# Fitting a nanobody to a terminase surface

This site on terminase posed a mixed chemical problem. Hydrophobic side chains on helices and loops lay beside charged residues and exposed backbone, so a binder had to cover greasy surface while leaving polar groups with partners or access to water.

Target sequence: MSQPSSPDYTPREYFRSYHARDKRWACIVAHRRAGKTVATVFDLLTCALGTKKANARYAYIAPYYSQAKAVAWDYLKRFSAPVAAKVIESELSVELFNGSRVRLFGADNPDALRGIYLDGVVLDEYGDQRPTVWGEIIRPLLTDRKGWATFIGTP

Starting nanobody (VHH): QVQLQESGGGLVQAGGSLRLSCAASGRTDSIEAMAWFRQTPGKEREFVAAINFRVGIILYADSVKGRLTISRGNAKNTVSLQMNVLKPDDTAVYYCAASRYEGDELEYYWGQGTQVTVSS

Modelled complex:
Amino acid sequence: MSQPSSPDYTPREYFRSYHARDKRWACIVAHRRAGKTVATVFDLLTCALGTKKANARYAYIAPYYSQAKAVAWDYLKRFSAPVAAKVIESELSVELFNGSRVRLFGADNPDALRGIYLDGVVLDEYGDQRPTVWGEIIRPLLTDRKGWATFIGTP
Amino acid sequence: QVQLQESGGGLVQAGGSLRLSCAASGRTDSIEAMAWFRQTPGKEREFVAAINFRVGIILYADSVKGRLTISRGNAKNTVSLQMNVLKPDDTAVYYCAASRYEGDELEYYWGQGTQVTVSS
């Protein structure tokens, strides 16, 4: 049964463990392209809002910075408006009233991730990202906080 | 400038129900979203529930999911918070909030708060 309160959008998620030894990793495959981005931004925001961790940090990473800005930024701003304390356009970043931050990045500019930590990350269109960006740059940012990762792609 | 007025707070026994209401006045034509927060003495203000009028999404804190329901009120720029199966831990001052964009800047407005007290 579909939910009647979701006009023109029905979220669907498929979860798979990435690196099956660690349940912190998941993979989501969606039927609809626009619905996948909306669901992903919404899910990321709800995780950031629900965390008990202090000063938690979350990232959404597209293959390109321009793609993250074009596709995900407006959704992030609109969905977070009820709970945002700061919106920083130049960084594509929203800080929530609970101190959590959600920021958008492109895998094509991994230097922007230098010096941060992450409590959670979504890698969108992961098949179009270089594996070394995940393995050498993003994965280490999750270690100290025992953060989670969600990998999203279409076949 | 947006002004917010909460109503409906009070004393209720555990397991009971209350309905809070919040109405916005002033520059209400561009309100993006409205929300409820709550605060107990000695703690930081905690998010409860929110609704974004433009995109129609609703958010809940995990601690209230399934018991508290935010909805649009009958009047424009009004929200309600139906509070069911109330627990002593729900005792707090409940604040209405509204947000709007002025250009690229997010403006945020707070009500005065309404006390909810849940006795065992």

All structures and outcomes here came from a structure prediction model, and real binding may differ. Residues are numbered sequentially along each chain, without an antibody numbering scheme.

At the start, all three of the nanobody's binding loops (CDRs) met the target's stretch from Lys77 to Ala84, while framework aromatics touched the target's Leu49, Val83 and Phe97. Each variant was made from the best design so far, called the parent, and compared with it. All substitutions were in the nanobody.

## Ser99 to Asn

Ser99 in CDR3, hydrogen-bonded to the backbone of target Ala81, became asparagine. Computed binding went down, and the variant could not be placed reliably. The longer amide may not have fitted where a small hydroxyl did.

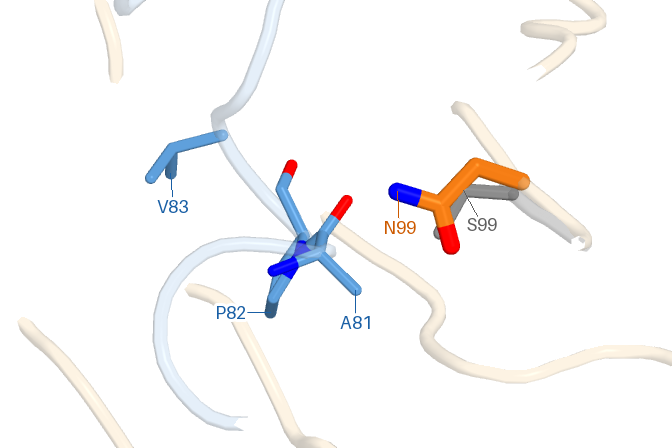
Ser99 to Asn near target Ala81, Pro82 and Val83, with the old side chain gray, the new one orange and target residues blue. Throughout, dashed lines are the polar contacts of just the one model drawn; the text follows the consensus of the predictions, so the two can differ.

## Ala50 to Val and Asp104 to Glu

Valine replaced Ala50 in CDR2, which touched target Pro82, and glutamate replaced Asp104 in CDR3, beside the like-charged target Glu89. Computed binding fell, with no clear binding mode. Crowding at the proline or continued repulsion between acids could have contributed.

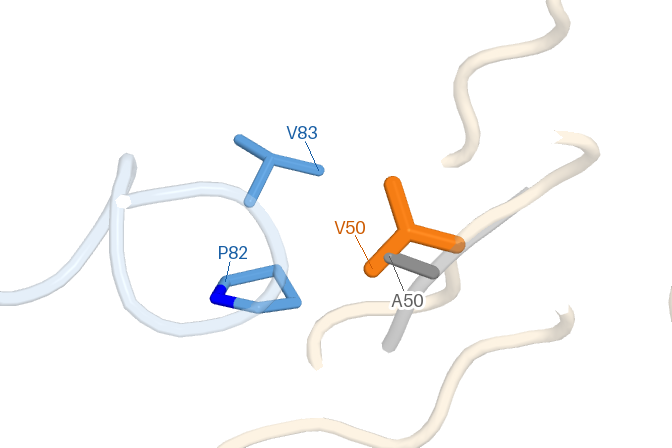
Ala50 to Val beside target Pro82 and Val83.

## Tyr108 to Trp

Tyr108 in CDR3 lay against target Pro82 and Phe97 and hydrogen-bonded to the proline's backbone. With tryptophan there, computed binding went up sharply, and this variant became the parent.

The indole kept both packing partners, added target Ala84 and hydrogen-bonded to that residue's backbone instead. The nanobody also shifted, bringing its Asn52 against target Pro82 and its Leu59 against target Pro82 and Val83. Both the new bond and the reseating may have helped.

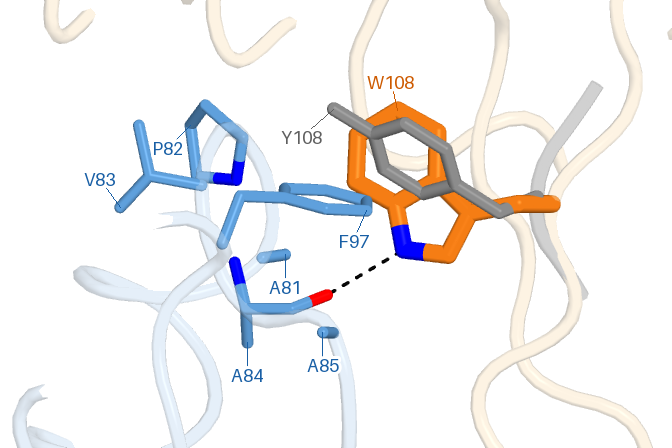
Tyr108 to Trp among target Pro82, Ala84 and Phe97.

## Ile57 to Phe

Ile57 in CDR2, resting on target Phe42 and Phe79, became phenylalanine. Computed binding dropped. The ring kept both partners, but the nanobody's Asn52 and Leu59 lost target Pro82, and its Trp108 stopped packing against target Ala84. The extra bulk probably disturbed the wider fit.

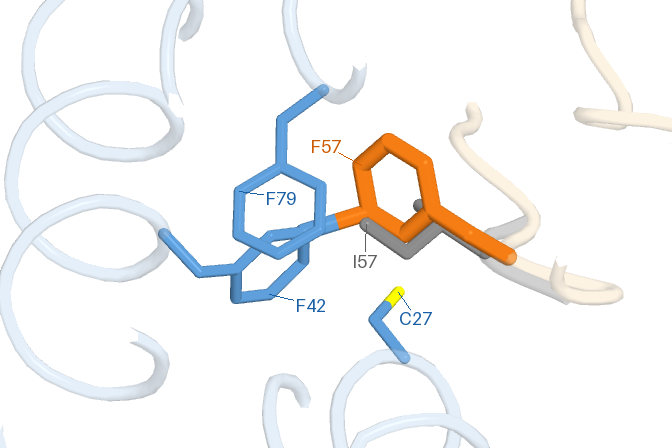
Ile57 to Phe with target Phe42 and Phe79.

## Leu59 to Val

Leu59 in CDR2 spanned target Phe42, Leu49, Pro82 and Val83. Shortening it to valine sent computed binding far down. No dependable arrangement emerged, but valine plausibly lacked the reach to fill this hydrophobic patch.

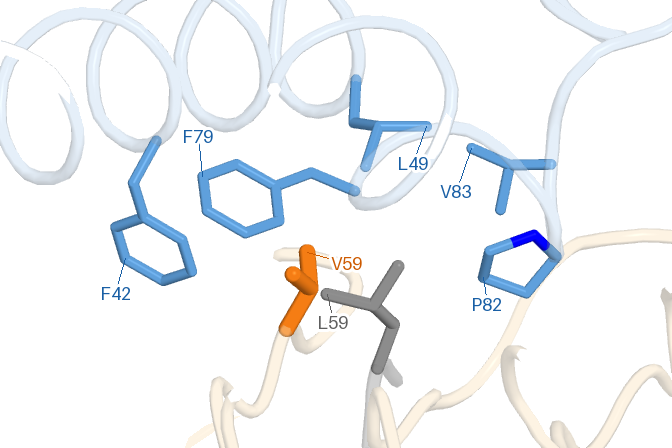
Leu59 to Val among target Phe42, Leu49, Pro82 and Val83.

## Asn52 to Gln

Asn52 in CDR2 hydrogen-bonded to the backbone of target Arg78 and touched target Pro82. When it was lengthened to glutamine, computed binding went down. Both interactions survived and packing against the arginine was added, so the contacts did not explain the loss.

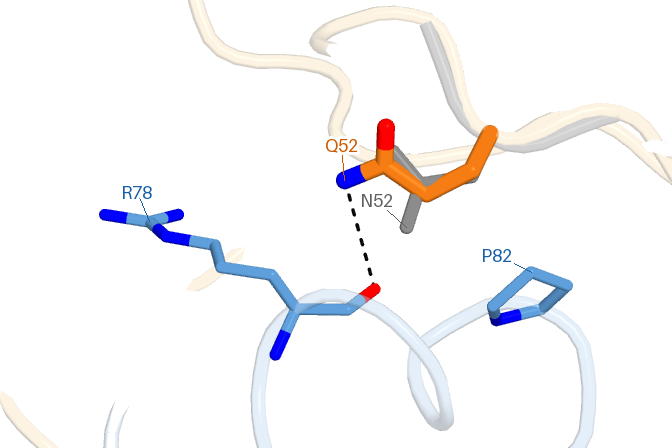
Asn52 to Gln beside target Arg78 and Pro82.

## Val55 to Phe and Trp108 to Tyr

Val55 in CDR2, touching target Phe79, became phenylalanine, while Trp108, against target Pro82, Ala84 and Phe97, returned to tyrosine. Computed binding fell steeply, and the nanobody's placement was uncertain. Undoing the earlier gain probably mattered, though the phenylalanine's share could not be separated.

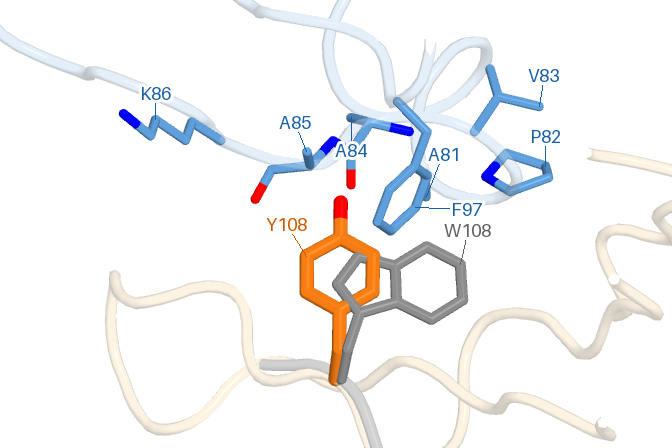
Trp108 to Tyr near target Pro82, Ala84 and Phe97.

## Leu106 to Tyr

Tyrosine replaced Leu106 in CDR3, which sat on target Ala81, Ala84 and Val87. The result was a large drop in computed binding, without a trustworthy model of the complex. A long ring with a polar tip may have been too much for this small nonpolar patch.

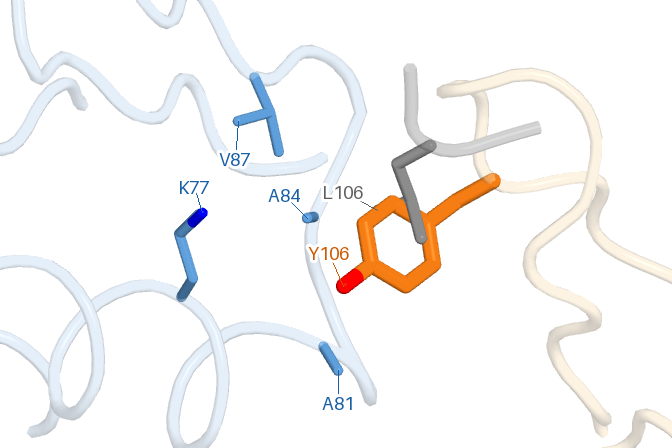
Leu106 to Tyr with target Ala81, Ala84 and Val87.

## Gly56 to Asp and Ile57 to Thr

In CDR2, Gly56, which had no lasting target contact, became aspartate, and Ile57, on target Phe42 and Phe79, became threonine. Computed binding went up, and both substitutions were carried forward.

Neither new residue touched the target consistently, and the nanobody's Leu59 lost target Val83. The contacts left the gain unexplained, and neither substitution could be credited alone.

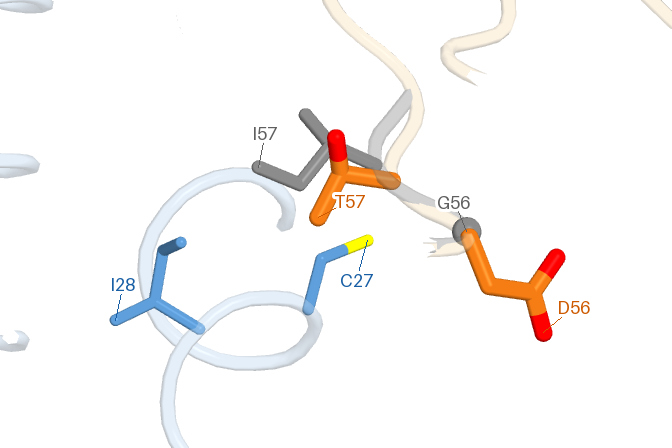
Gly56 to Asp and Ile57 to Thr, shown with target Cys27 and Ile28.

## Tyr101 to Phe

Tyr101 in CDR3 hydrogen-bonded to the backbone of target Lys77. Removing its hydroxyl left computed binding about level, and the parent was kept. Phenylalanine lay against target Lys77 and Arg78, so packing may have offset the missing bond.

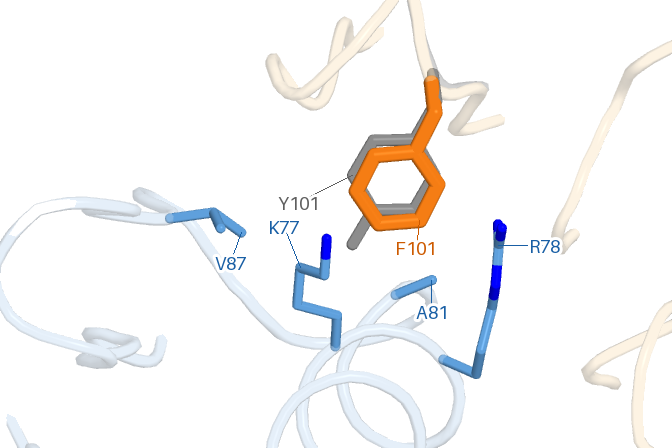
Tyr101 to Phe beside target Lys77 and Arg78.

## Trp108 to His

In the parent, Trp108 touched target Pro82, Val83, Ala84 and Phe97 and hydrogen-bonded to the alanine's backbone. Histidine in its place raised computed binding, giving a new parent.

The smaller ring retained the hydrogen bond and the contact with target Phe97. Elsewhere, the nanobody's Arg54 gained target Arg78 and its Thr57 gained target Phe79, while its Glu32 lost target Ala81 and its Asn52 lost target Pro82. Histidine and tryptophan both offer a ring NH, and both bonded to target Ala84 where tyrosine had not, suggesting that this bond mattered more than ring size.

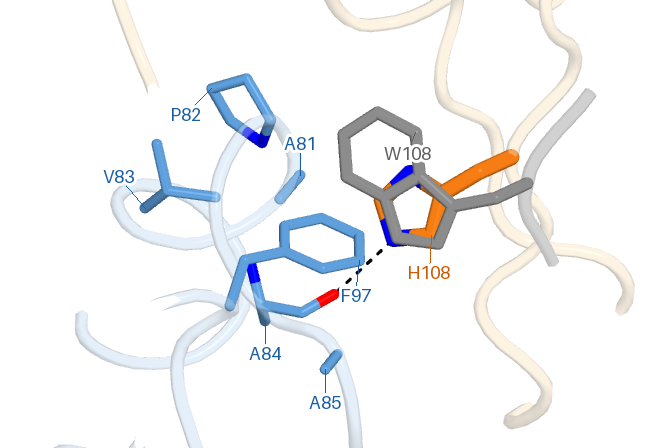
Trp108 to His among target Pro82, Ala84 and Phe97.

## Leu106 to Glu

Leu106, still covering target Ala81, Ala84 and Val87, became glutamate. Computed binding plunged, and no convincing pose was found. A carboxylate is costly to strip of water, and these nonpolar side chains probably offered nothing in return.

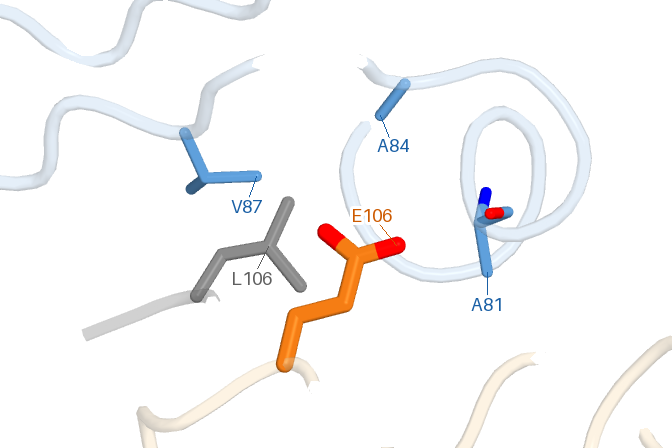
Leu106 to Glu near target Ala81, Ala84 and Val87.

## Arg54 to Glu

Arg54 in CDR2 lay against target Arg78, placing two positive charges together. After the switch to glutamate, computed binding hardly moved, and the parent stayed. Glutamate kept the packing and formed a salt bridge with that arginine, while the nanobody's Tyr101 added packing against target Lys77. Water may have screened these charges enough to make the pairing unimportant.

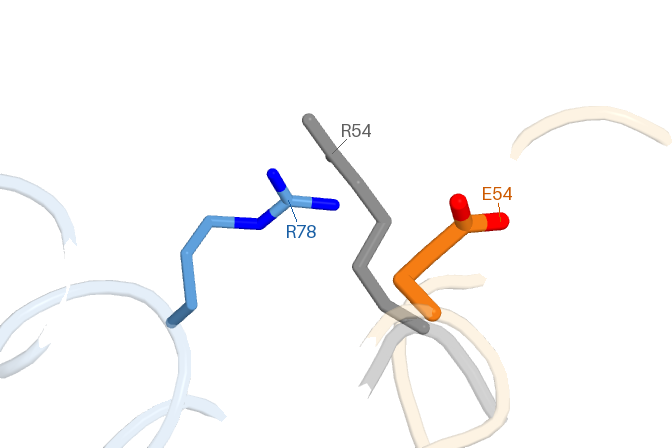
Arg54 to Glu beside target Arg78.

## Tyr101 to Gly and Leu106 to Ile

Glycine replaced Tyr101, which bonded to the backbone of target Lys77 and touched target Arg78, and isoleucine replaced Leu106, on target Ala81, Ala84 and Val87. Together they lowered computed binding.

The nanobody shifted: its Gly101 made no stable contact, its Ile106 only grazed target Ala81, and its Glu32 lost a salt bridge to target Arg78. Either the missing ring or the altered branching could have unsettled CDR3.

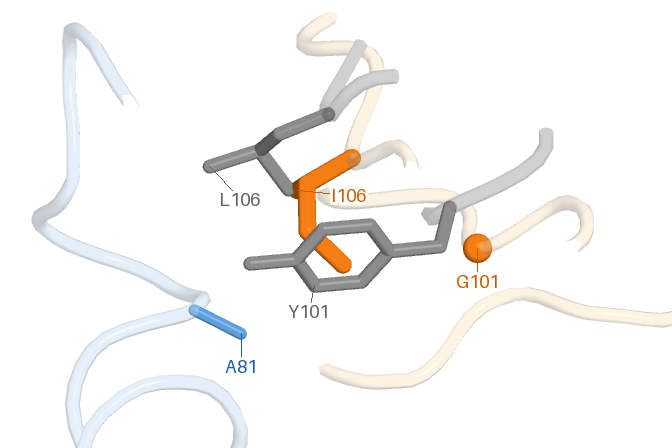
Tyr101 to Gly and Leu106 to Ile, shown with target Ala81.

## Glu32 to Asp

Glu32 in CDR1, salt-bridged to target Arg78, was shortened to aspartate. Computed binding was essentially unchanged, and glutamate was retained. Aspartate held no steady contact, though the nanobody's Tyr101 gained packing against target Lys77. The salt bridge apparently contributed little.

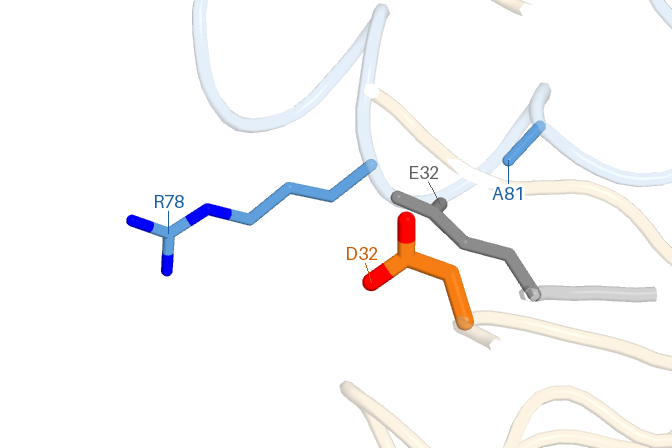
Glu32 to Asp near target Arg78 and Ala81.

## Leu106 to Ile

Leu106, on target Ala81, Ala84 and Val87, became isoleucine, this time alone. Computed binding held about steady, leaving the parent in place. Isoleucine kept the same partners, and the nanobody's Tyr101 picked up target Val87. The earlier paired loss therefore probably arose from glycine at position 101, alone or in combination.

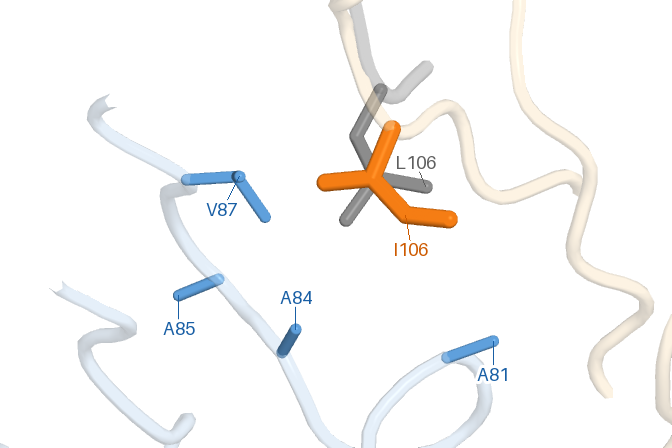
Leu106 to Ile with target Ala81, Ala84 and Val87.

## Val55 to Ala

Val55 touched target Arg78 and Phe79. Trimming it to alanine made little difference to computed binding, and the substitution was not kept. Alanine reached both residues, suggesting that a small side chain sufficed.

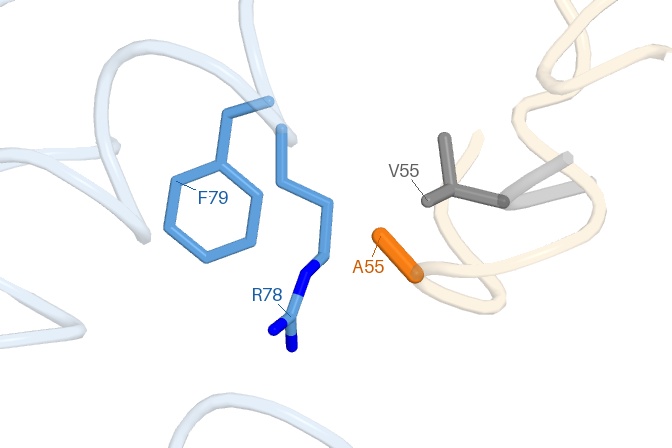
Val55 to Ala beside target Arg78 and Phe79.

## The final design: Gly56 to Asp, Ile57 to Thr and Tyr108 to His

The best design carried these three substitutions. Its computed binding was far above that of the starting nanobody, and its interface was predicted with confidence.

Final sequence: QVQLQESGGGLVQAGGSLRLSCAASGRTDSIEAMAWFRQTPGKEREFVAAINFRVDTILYADSVKGRLTISRGNAKNTVSLQMNVLKPDDTAVYYCAASRYEGDELEHYWGQGTQVTVSS

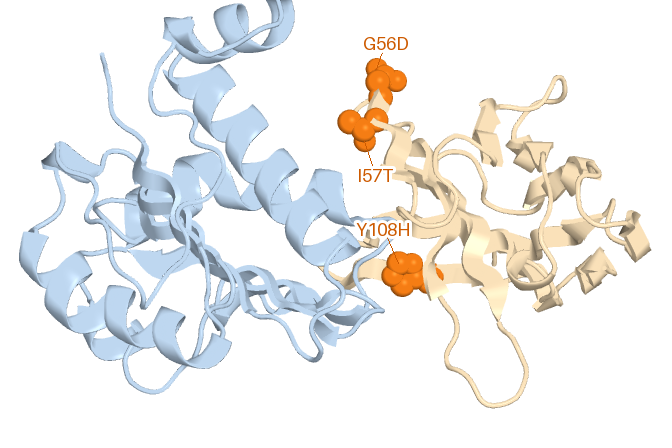
The whole final complex, with the target pale blue, the nanobody pale orange and the side chains that differ from the start as orange spheres.

## What this target wanted from a binder

The predictions favored medium-sized aliphatic side chains on two hydrophobic patches: leucine at binder position 59, against target Phe42 and Leu49, and leucine or isoleucine at 106, against target Ala81, Ala84 and Val87. At binder position 108, they favored a ring that could touch target Phe97 and hydrogen-bond to the backbone of target Ala84, with histidine ahead of tryptophan.

Around these anchors, the modelled nanobody did better with Ser99 and Asn52 than with longer replacements, accepted tyrosine or phenylalanine at 101, and benefited from Asp56 and Thr57 as a pair. Making or breaking salt bridges to target Arg78 barely changed computed binding.

The predictions argued against shortening the binder's Leu59, putting an acid or a large aromatic at 106, or placing phenylalanine at 57. Less directly, they also cautioned against removing the ring at 101.